Reshaping a minibinder against a thiol-disulfide isomerase

A tryptophan sits beside a cysteine in a loop of the thiol-disulfide isomerase from Candidatus Kinetoplastibacterium. Nearby, a helical stretch mixes isoleucines with acidic residues and leads into an acidic loop. This surface was the site for a 63-residue minibinder, which was altered in steps, each made on the best design so far. Every gain, loss or lack of effect described here was estimated by computation rather than measured, as was every structure.

Target sequence: MILTPDKKIELLKNNDNSFLIACLCAEWCGICREYKSKFHELSEKMTEHYFYWIDVEENIDLINDEDITDFPTILIQNRRKIFFLGPVNTNINRLIKIIGNINLNDQNISTNIPNIWEKLEKN

Starting binder sequence: MSKSTRKLVKENKDEVKEIFASMRIIMRSDLPKETKKRLILSIIRQNPEYEEFFLRTYKPFLN

Predicted starting complex, target first:
Amino acid sequence: MILTPDKKIELLKNNDNSFLIACLCAEWCGICREYKSKFHELSEKMTEHYFYWIDVEENIDLINDEDITDFPTILIQNRRKIFFLGPVNTNINRLIKIIGNINLNDQNISTNIPNIWEKLEKN
Amino acid sequence: MSKSTRKLVKENKDEVKEIFASMRIIMRSDLPKETKKRLILSIIRQNPEYEEFFLRTYKPFLN
């Protein structure tokens, strides 16, 4: 299922194996436009996860720019911790491998980005 | 980015969004890349209280 910031969706209750997978981009980025279609297609195949497309210019309060150095940038989390934060290329197979290698016992990634689960639940 | 700039952006989100909208118009245009760079930098410089924030956001394009 794909989420957008302008769409209010009740998120599923605590399932530690269901991830929020956010792609952080700017509209003017041509690489992001190519990646968006691949990201959407993957969301239809991995229905156990929530895919979230975030335009950083439209979502200033979600993003602290200290942690984002290039576009597209992927953030993967559950309700408890962040498992991945970093730039990616347009090869969607890289994202598939990142998701498949997540270990629930991995150490939380420290970041200034707000917990997006909390933001979505309050809306 | 400085703490004061970060605080100012958070306190003035609507104004920051309006400035982003002005830059998006330029980015959507058919203008040459060097013309877009010059116009984007001009807008950033006209809003010096947010300059550090906008330069960081547009770094991937301005490089």

The first step made R6->Q/F20->W/F53->Y, in the binder's first, second and fourth helices. The starting design had no reliable placement on the target, so the old residues had no assignable contacts. The variant scored below the start and was dropped. It could not be placed either, leaving no structural explanation.

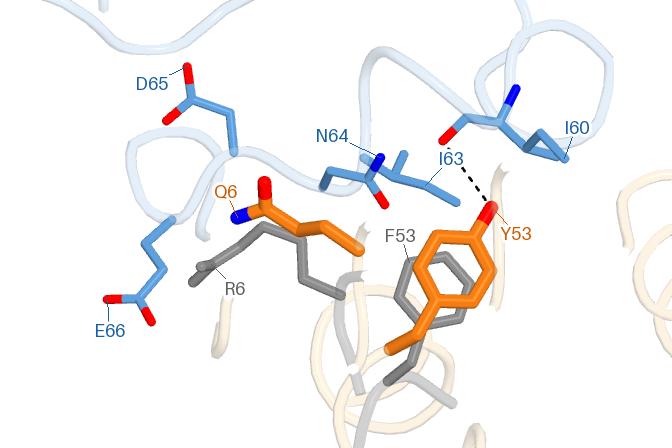
Binder changes F53->Y and R6->Q, with old side chains in gray and new ones in orange, beside target I60, I63, N64, D65 and E66 in blue. In every panel, a dashed line is a polar contact in that particular model; the text follows the consensus of the predictions, so the two can differ.

The second step changed the same first-helix arginine alone, R6->P. Predicted affinity was lower, and the binding mode remained uncertain. Proline lacks the backbone amide hydrogen that a helix uses, so it may have disturbed the binder's fold. R6 stayed.

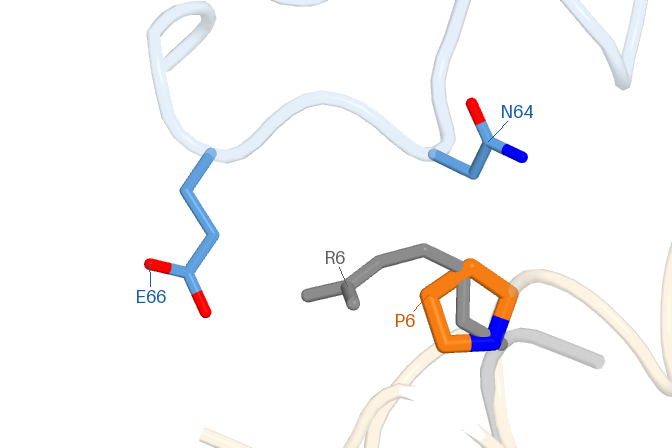
Binder change R6->P near target N64 and E66.

In the third step, T57->I replaced a small polar residue of the fourth helix, whose partners were likewise unknown. The change was predicted to be beneficial and was kept. The binder now took a defined position, with I57 lightly touching target W28, V56, I63 and F71. These are all hydrophobic, and isoleucine probably suited them better than a side chain bearing a hydroxyl group.

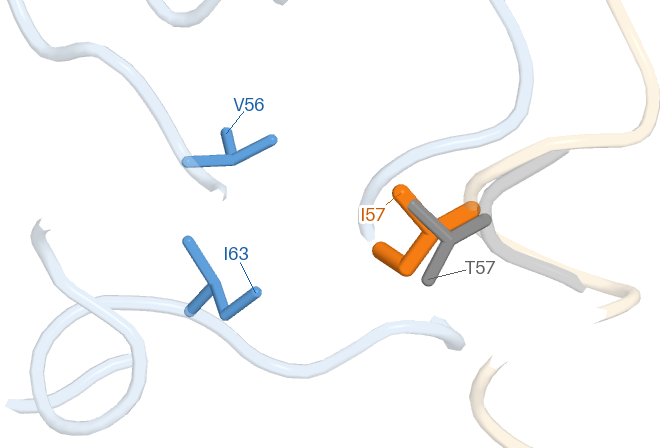
Binder change T57->I with target V56 and I63.

The fourth step combined M1->L/V16->A/F20->Y. The binder's terminal M1 had rested on target D65, while in the second helix V16 lay against target I60, and F20 against E57 and I60. Predicted binding was greatly reduced, and the set was discarded. The binder no longer docked reliably. Disturbing the nonpolar cover over target I60 was a plausible cause, although no single change could be blamed.

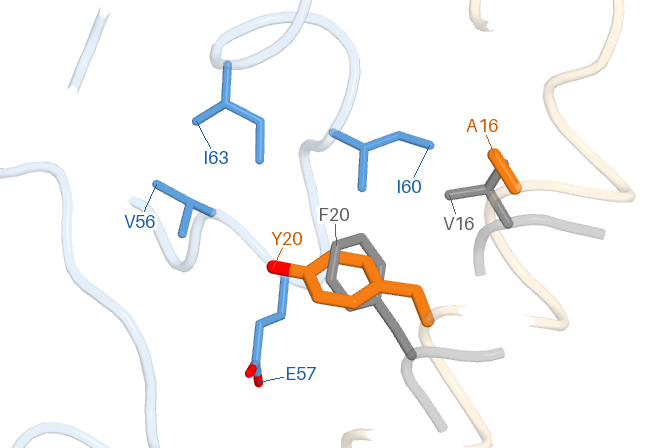
Binder changes F20->Y and V16->A with target V56, E57, I60 and I63.

Next, R56->G removed a fourth-helix arginine that lay against target D65 and formed a salt bridge with it. This variant was inferior by the score and had no dependable placement, so R56 remained. Glycine gave up the charge pairing and may also have loosened the helix.

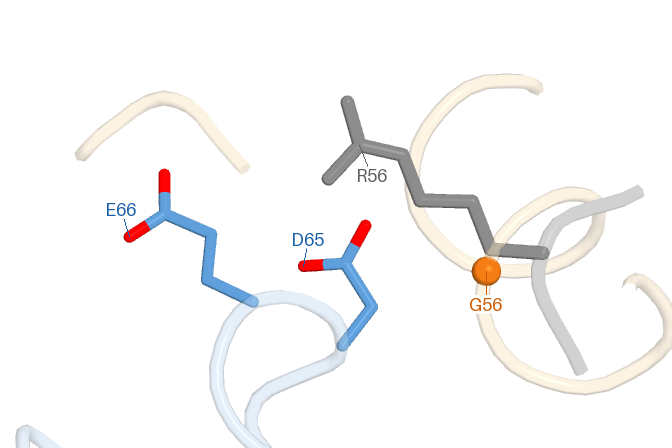
Binder change R56->G beside target D65 and E66.

The sixth step, M1->E, put an acid in place of the methionine touching target D65. Predicted affinity was higher, and the change was carried forward. E1 made no lasting contact with the target, so its contacts did not explain the gain.

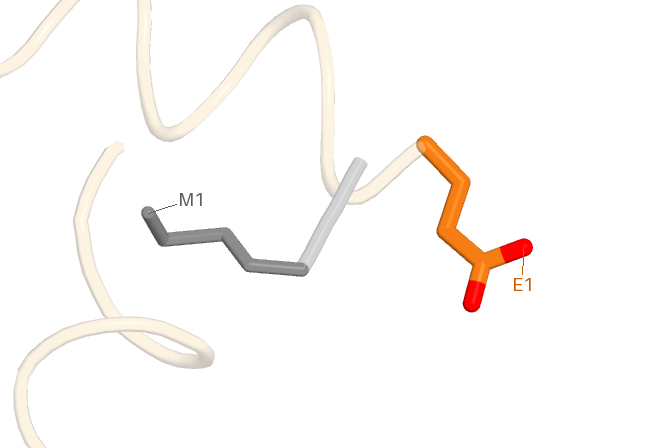
Binder change M1->E, with the old binder laid onto the new pose and no target residue close enough to draw.

The seventh step made K17->R/R28->K/E52->K. In the second helix, K17 had lain against target E58 and R28 had paired with target E27; in the fourth, E52 had grazed target D65. The combination scored far below the best design so far and was dropped. Binder R17 only brushed target I60, K28 kept the salt bridge, K52 still grazed D65, and binder R24 gained contact with target E57. These modest shifts did not account for so large a loss.

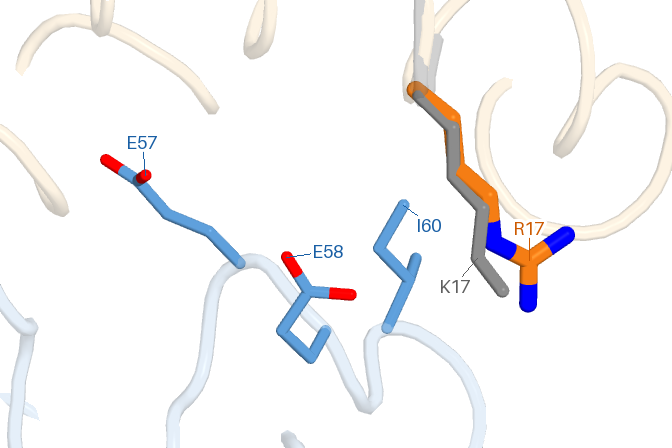
Binder change K17->R with target E57, E58 and I60.

The eighth step, E1->M/P60->Q, exchanged the free terminal glutamate and a fourth-helix proline that sat against target W28, D70 and F71. Predicted binding was improved, and both changes were kept. Q60 retained the proline's partners and added a hydrogen bond to the backbone of F71, while the backbone of M1 bonded to target D67. Binder R6 gained hydrogen bonds with target N64 and D65, although binder F53 and R56 lost their contacts with D65. Glutamine may have offered both a polar anchor and a more regular helix, but its share of the gain was not isolated.

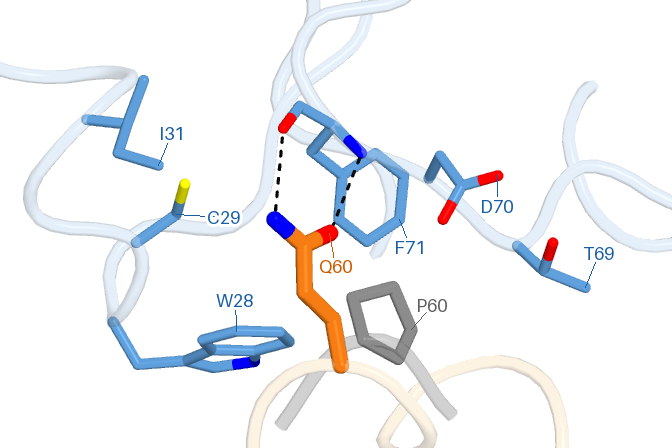
Binder change P60->Q among target W28, C29, I31, T69, D70 and F71.

The ninth step brought L8->A/K10->R/E49->Q. Neither L8 in the first helix nor E49 in a loop had a persistent target partner, and K10 only just reached target N64. The variant was superior by the score and became the best design so far. A8 and Q49 stayed out of steady contact, whereas R10 formed a salt bridge with target D65. Binder R6 shifted its packing from target N64 to D65, binder M1 and R56 gained contacts with N64, and binder K13 eased away from target I60. Arginine's longer reach toward the acidic loop was a reasonable explanation, though the other changes may have contributed.

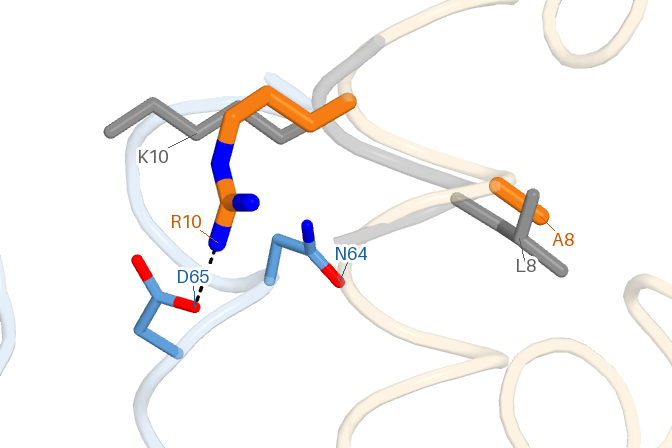
Binder changes K10->R and L8->A with target N64 and D65.

The tenth step made Y50->F/R56->G. Loop residue Y50 had no regular target contact. R56, by now, hydrogen-bonded to the backbone of target I63, N64, E66 and I68, lay along D67, I68 and T69, and formed a salt bridge with D67. The pair was predicted to be deleterious and was not kept. G56 scarcely reached I68 and T69. New contacts from binder I57 to target V56 and from binder K59 to target D70 apparently did not make up for the missing arginine, in agreement with the earlier glycine result.

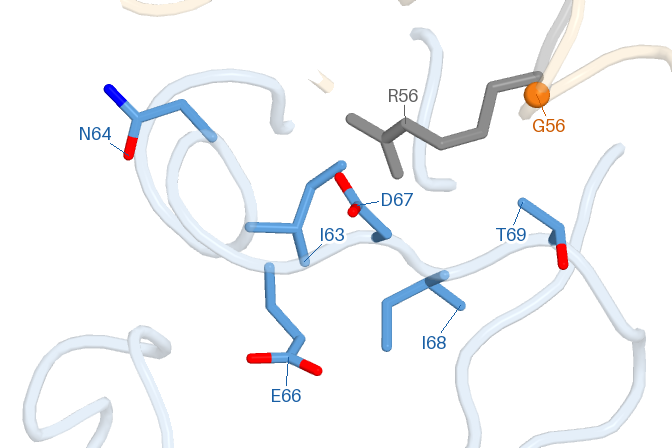
Binder change R56->G with target I63, N64, E66, D67, I68 and T69.

In the eleventh step, F20->Y/K59->E altered the ring lying on target E57 and I60 and a fourth-helix lysine lying on target T69. Predicted affinity was much lower, and both were rejected. The new residues kept those partners, but binder F53 lost target I63, and binder R56 lost its bonds to the backbone of I63 and N64. The added hydroxyl may have fitted poorly, or the acidic loop may have repelled the glutamate.

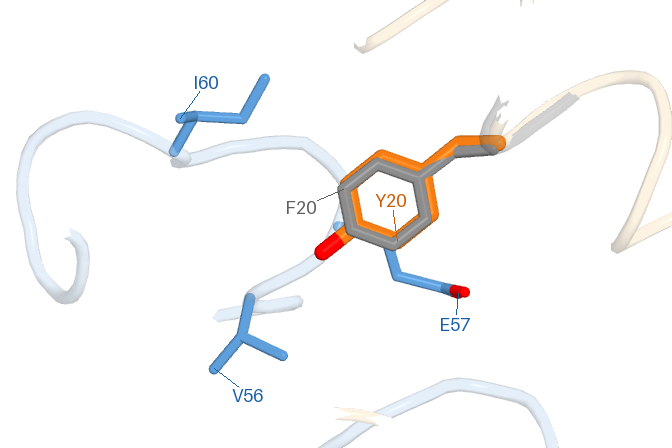
Binder change F20->Y against target V56, E57 and I60.

The twelfth step, R10->K/Q60->P, restored two starting residues. R10 had paired with target D65, and Q60 had touched target W28, D70 and F71. The variant scored below the best design so far and was set aside. K10 merely grazed target N64, while P60 kept W28 and F71 but lost D70 and the backbone hydrogen bond. This supported the value of arginine and glutamine together without separating their effects.

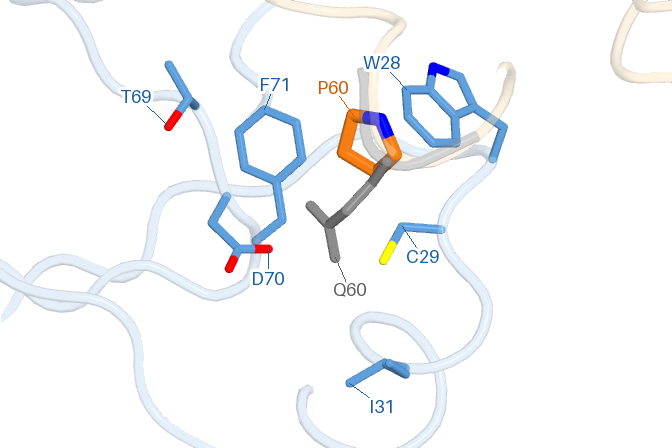
Binder change Q60->P among target W28, C29, I31, T69, D70 and F71.

The thirteenth step made V9->E/K13->F/F53->Y. V9 had rested on target N64, K13 had brushed target I60 and D61, and F53 had covered target I60, I63 and N64. Predicted binding was sharply reduced, and none was retained. The binder shifted: F13 settled on I60 and D61, E9 had no steady partner, and Y53 moved to target D65. Making two nonpolar contact residues polar may have displaced it, as may the bulky new ring at position 13.

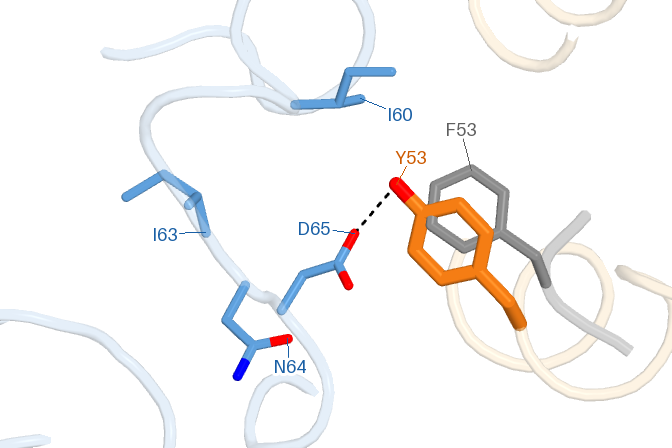
Binder change F53->Y with target I60, I63, N64 and D65.

Then came M1->L/F20->H. M1 had touched target N64 and bonded through its backbone to D67, and F20 still lay on target E57 and I60. The pair was predicted to be strongly deleterious and was dropped. No trustworthy placement remained. Histidine is smaller and more polar than phenylalanine and probably covered I60 less well, but M1->L had also been present when docking failed in the fourth step.

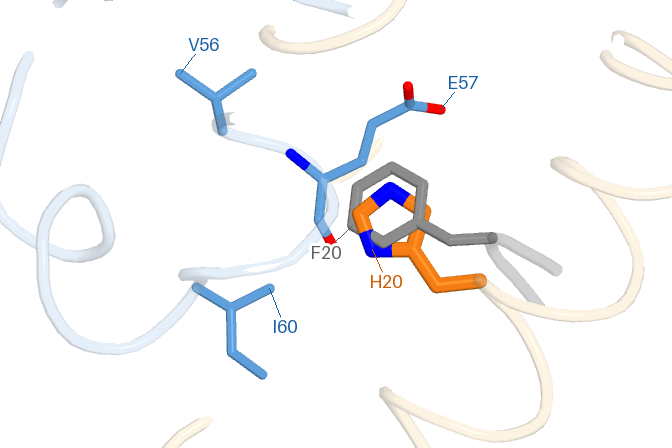
Binder change F20->H against target V56, E57 and I60.

The fifteenth step, R56->Y, placed a ring where arginine had bonded along the target's backbone and paired with D67. It scored far below the best design so far, and R56 stayed. Tyrosine lay on target I63 and D65 and kept only the backbone bond to I68. Binder R6 gained salt bridges with target D65 and E66 but lost its bonds to N64. A neutral hydroxyl probably could not replace a charged group able to donate hydrogen bonds in several directions.

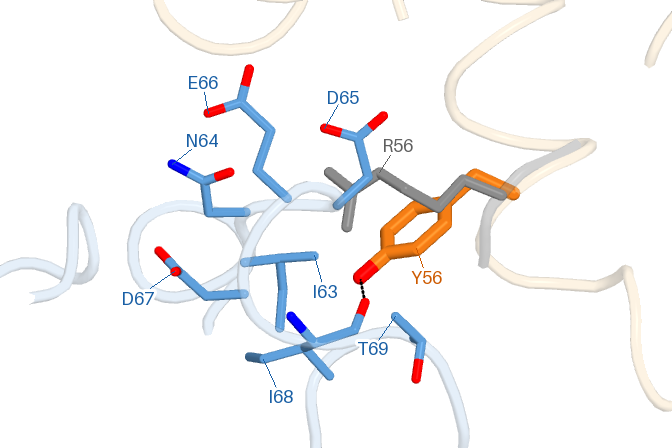
Binder change R56->Y along target I63 through T69.

The sixteenth step, R28->T, shortened the second-helix residue that formed a salt bridge with target E27. Predicted affinity was much lower, so the arginine was retained. T28 had no stable target contact, and binder R24 lost its packing against target E57. The lost charge pair was the likely cause, perhaps compounded by threonine's weaker preference for helices.

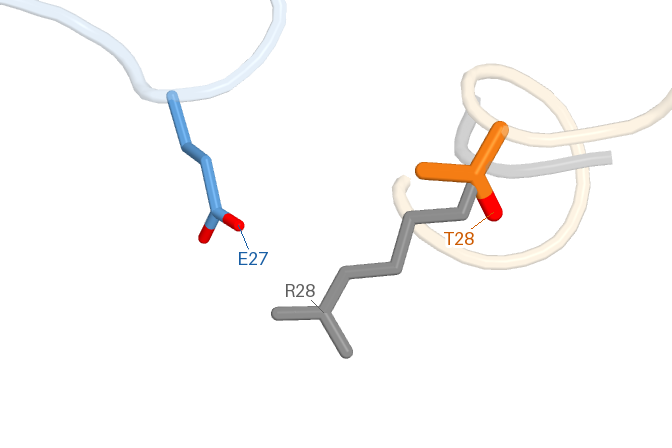
Binder change R28->T with target E27.

The seventeenth step, Q60->I, replaced the glutamine that touched target W28, D70 and F71 and bonded to the F71 backbone. The variant was far inferior by the score and was discarded. Isoleucine kept W28 and D70 but lost F71, and binder R56 and K59 lost contacts along the acidic loop. Like proline, isoleucine has no side-chain hydrogen-bonding group, which suggested that nonpolar contact alone served this position less well.

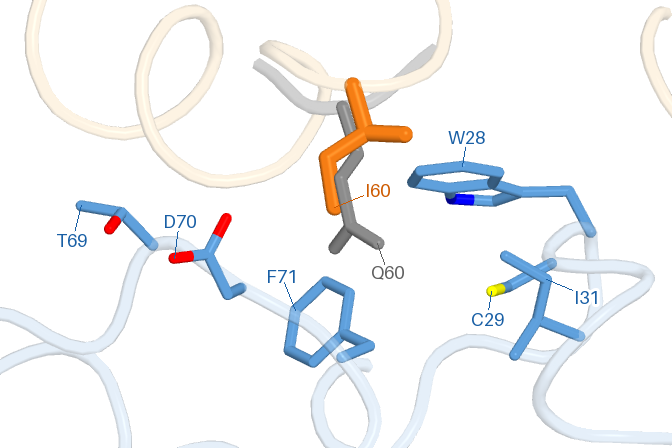
Binder change Q60->I among target W28, C29, I31, T69, D70 and F71.

The best design overall came from the ninth step and carried L8->A/K10->R/E49->Q/T57->I/P60->Q, with position 1 back at methionine. It scored far above the start, and its interface was predicted with confidence.

Final binder sequence: MSKSTRKAVRENKDEVKEIFASMRIIMRSDLPKETKKRLILSIIRQNPQYEEFFLRIYKQFLN

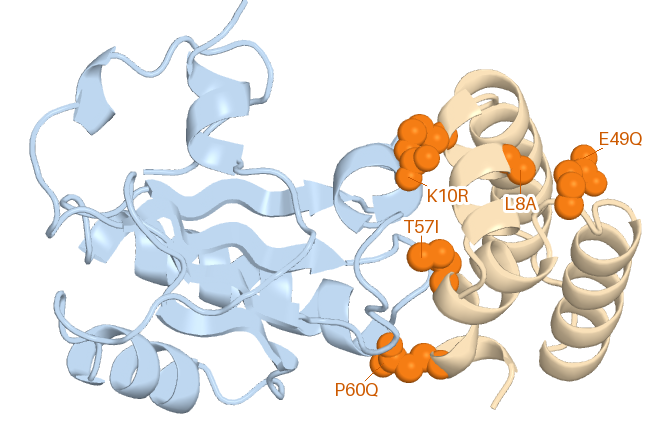
The final complex, with the target pale blue, the binder pale orange and side chains that differ from the start as orange spheres.

Against this target, the predictions favored nonpolar contacts flanked by positive charges. Binder V16, F20, F53 and I57 covered target I60 and I63, with isoleucine preferred to threonine at position 57. Binder M27, Y58 and F61, which were never varied, lay against target W28. Beside them, position 60 was best served by a glutamine that reached the backbone of target F71. Single changes supported arginine at binder position 56, for the backbone and charge of the target's acidic loop, and at position 28, for target E27. Binder R6, R10 and R24 supplied further salt bridges whose individual value was less certain.

The predictions disfavored shortening R28, putting glycine or tyrosine at position 56, isoleucine at 60 or proline at 6. Every variant that replaced binder F20 or F53 also scored lower, though always with other changes present, so the computed results favored keeping both as phenylalanine.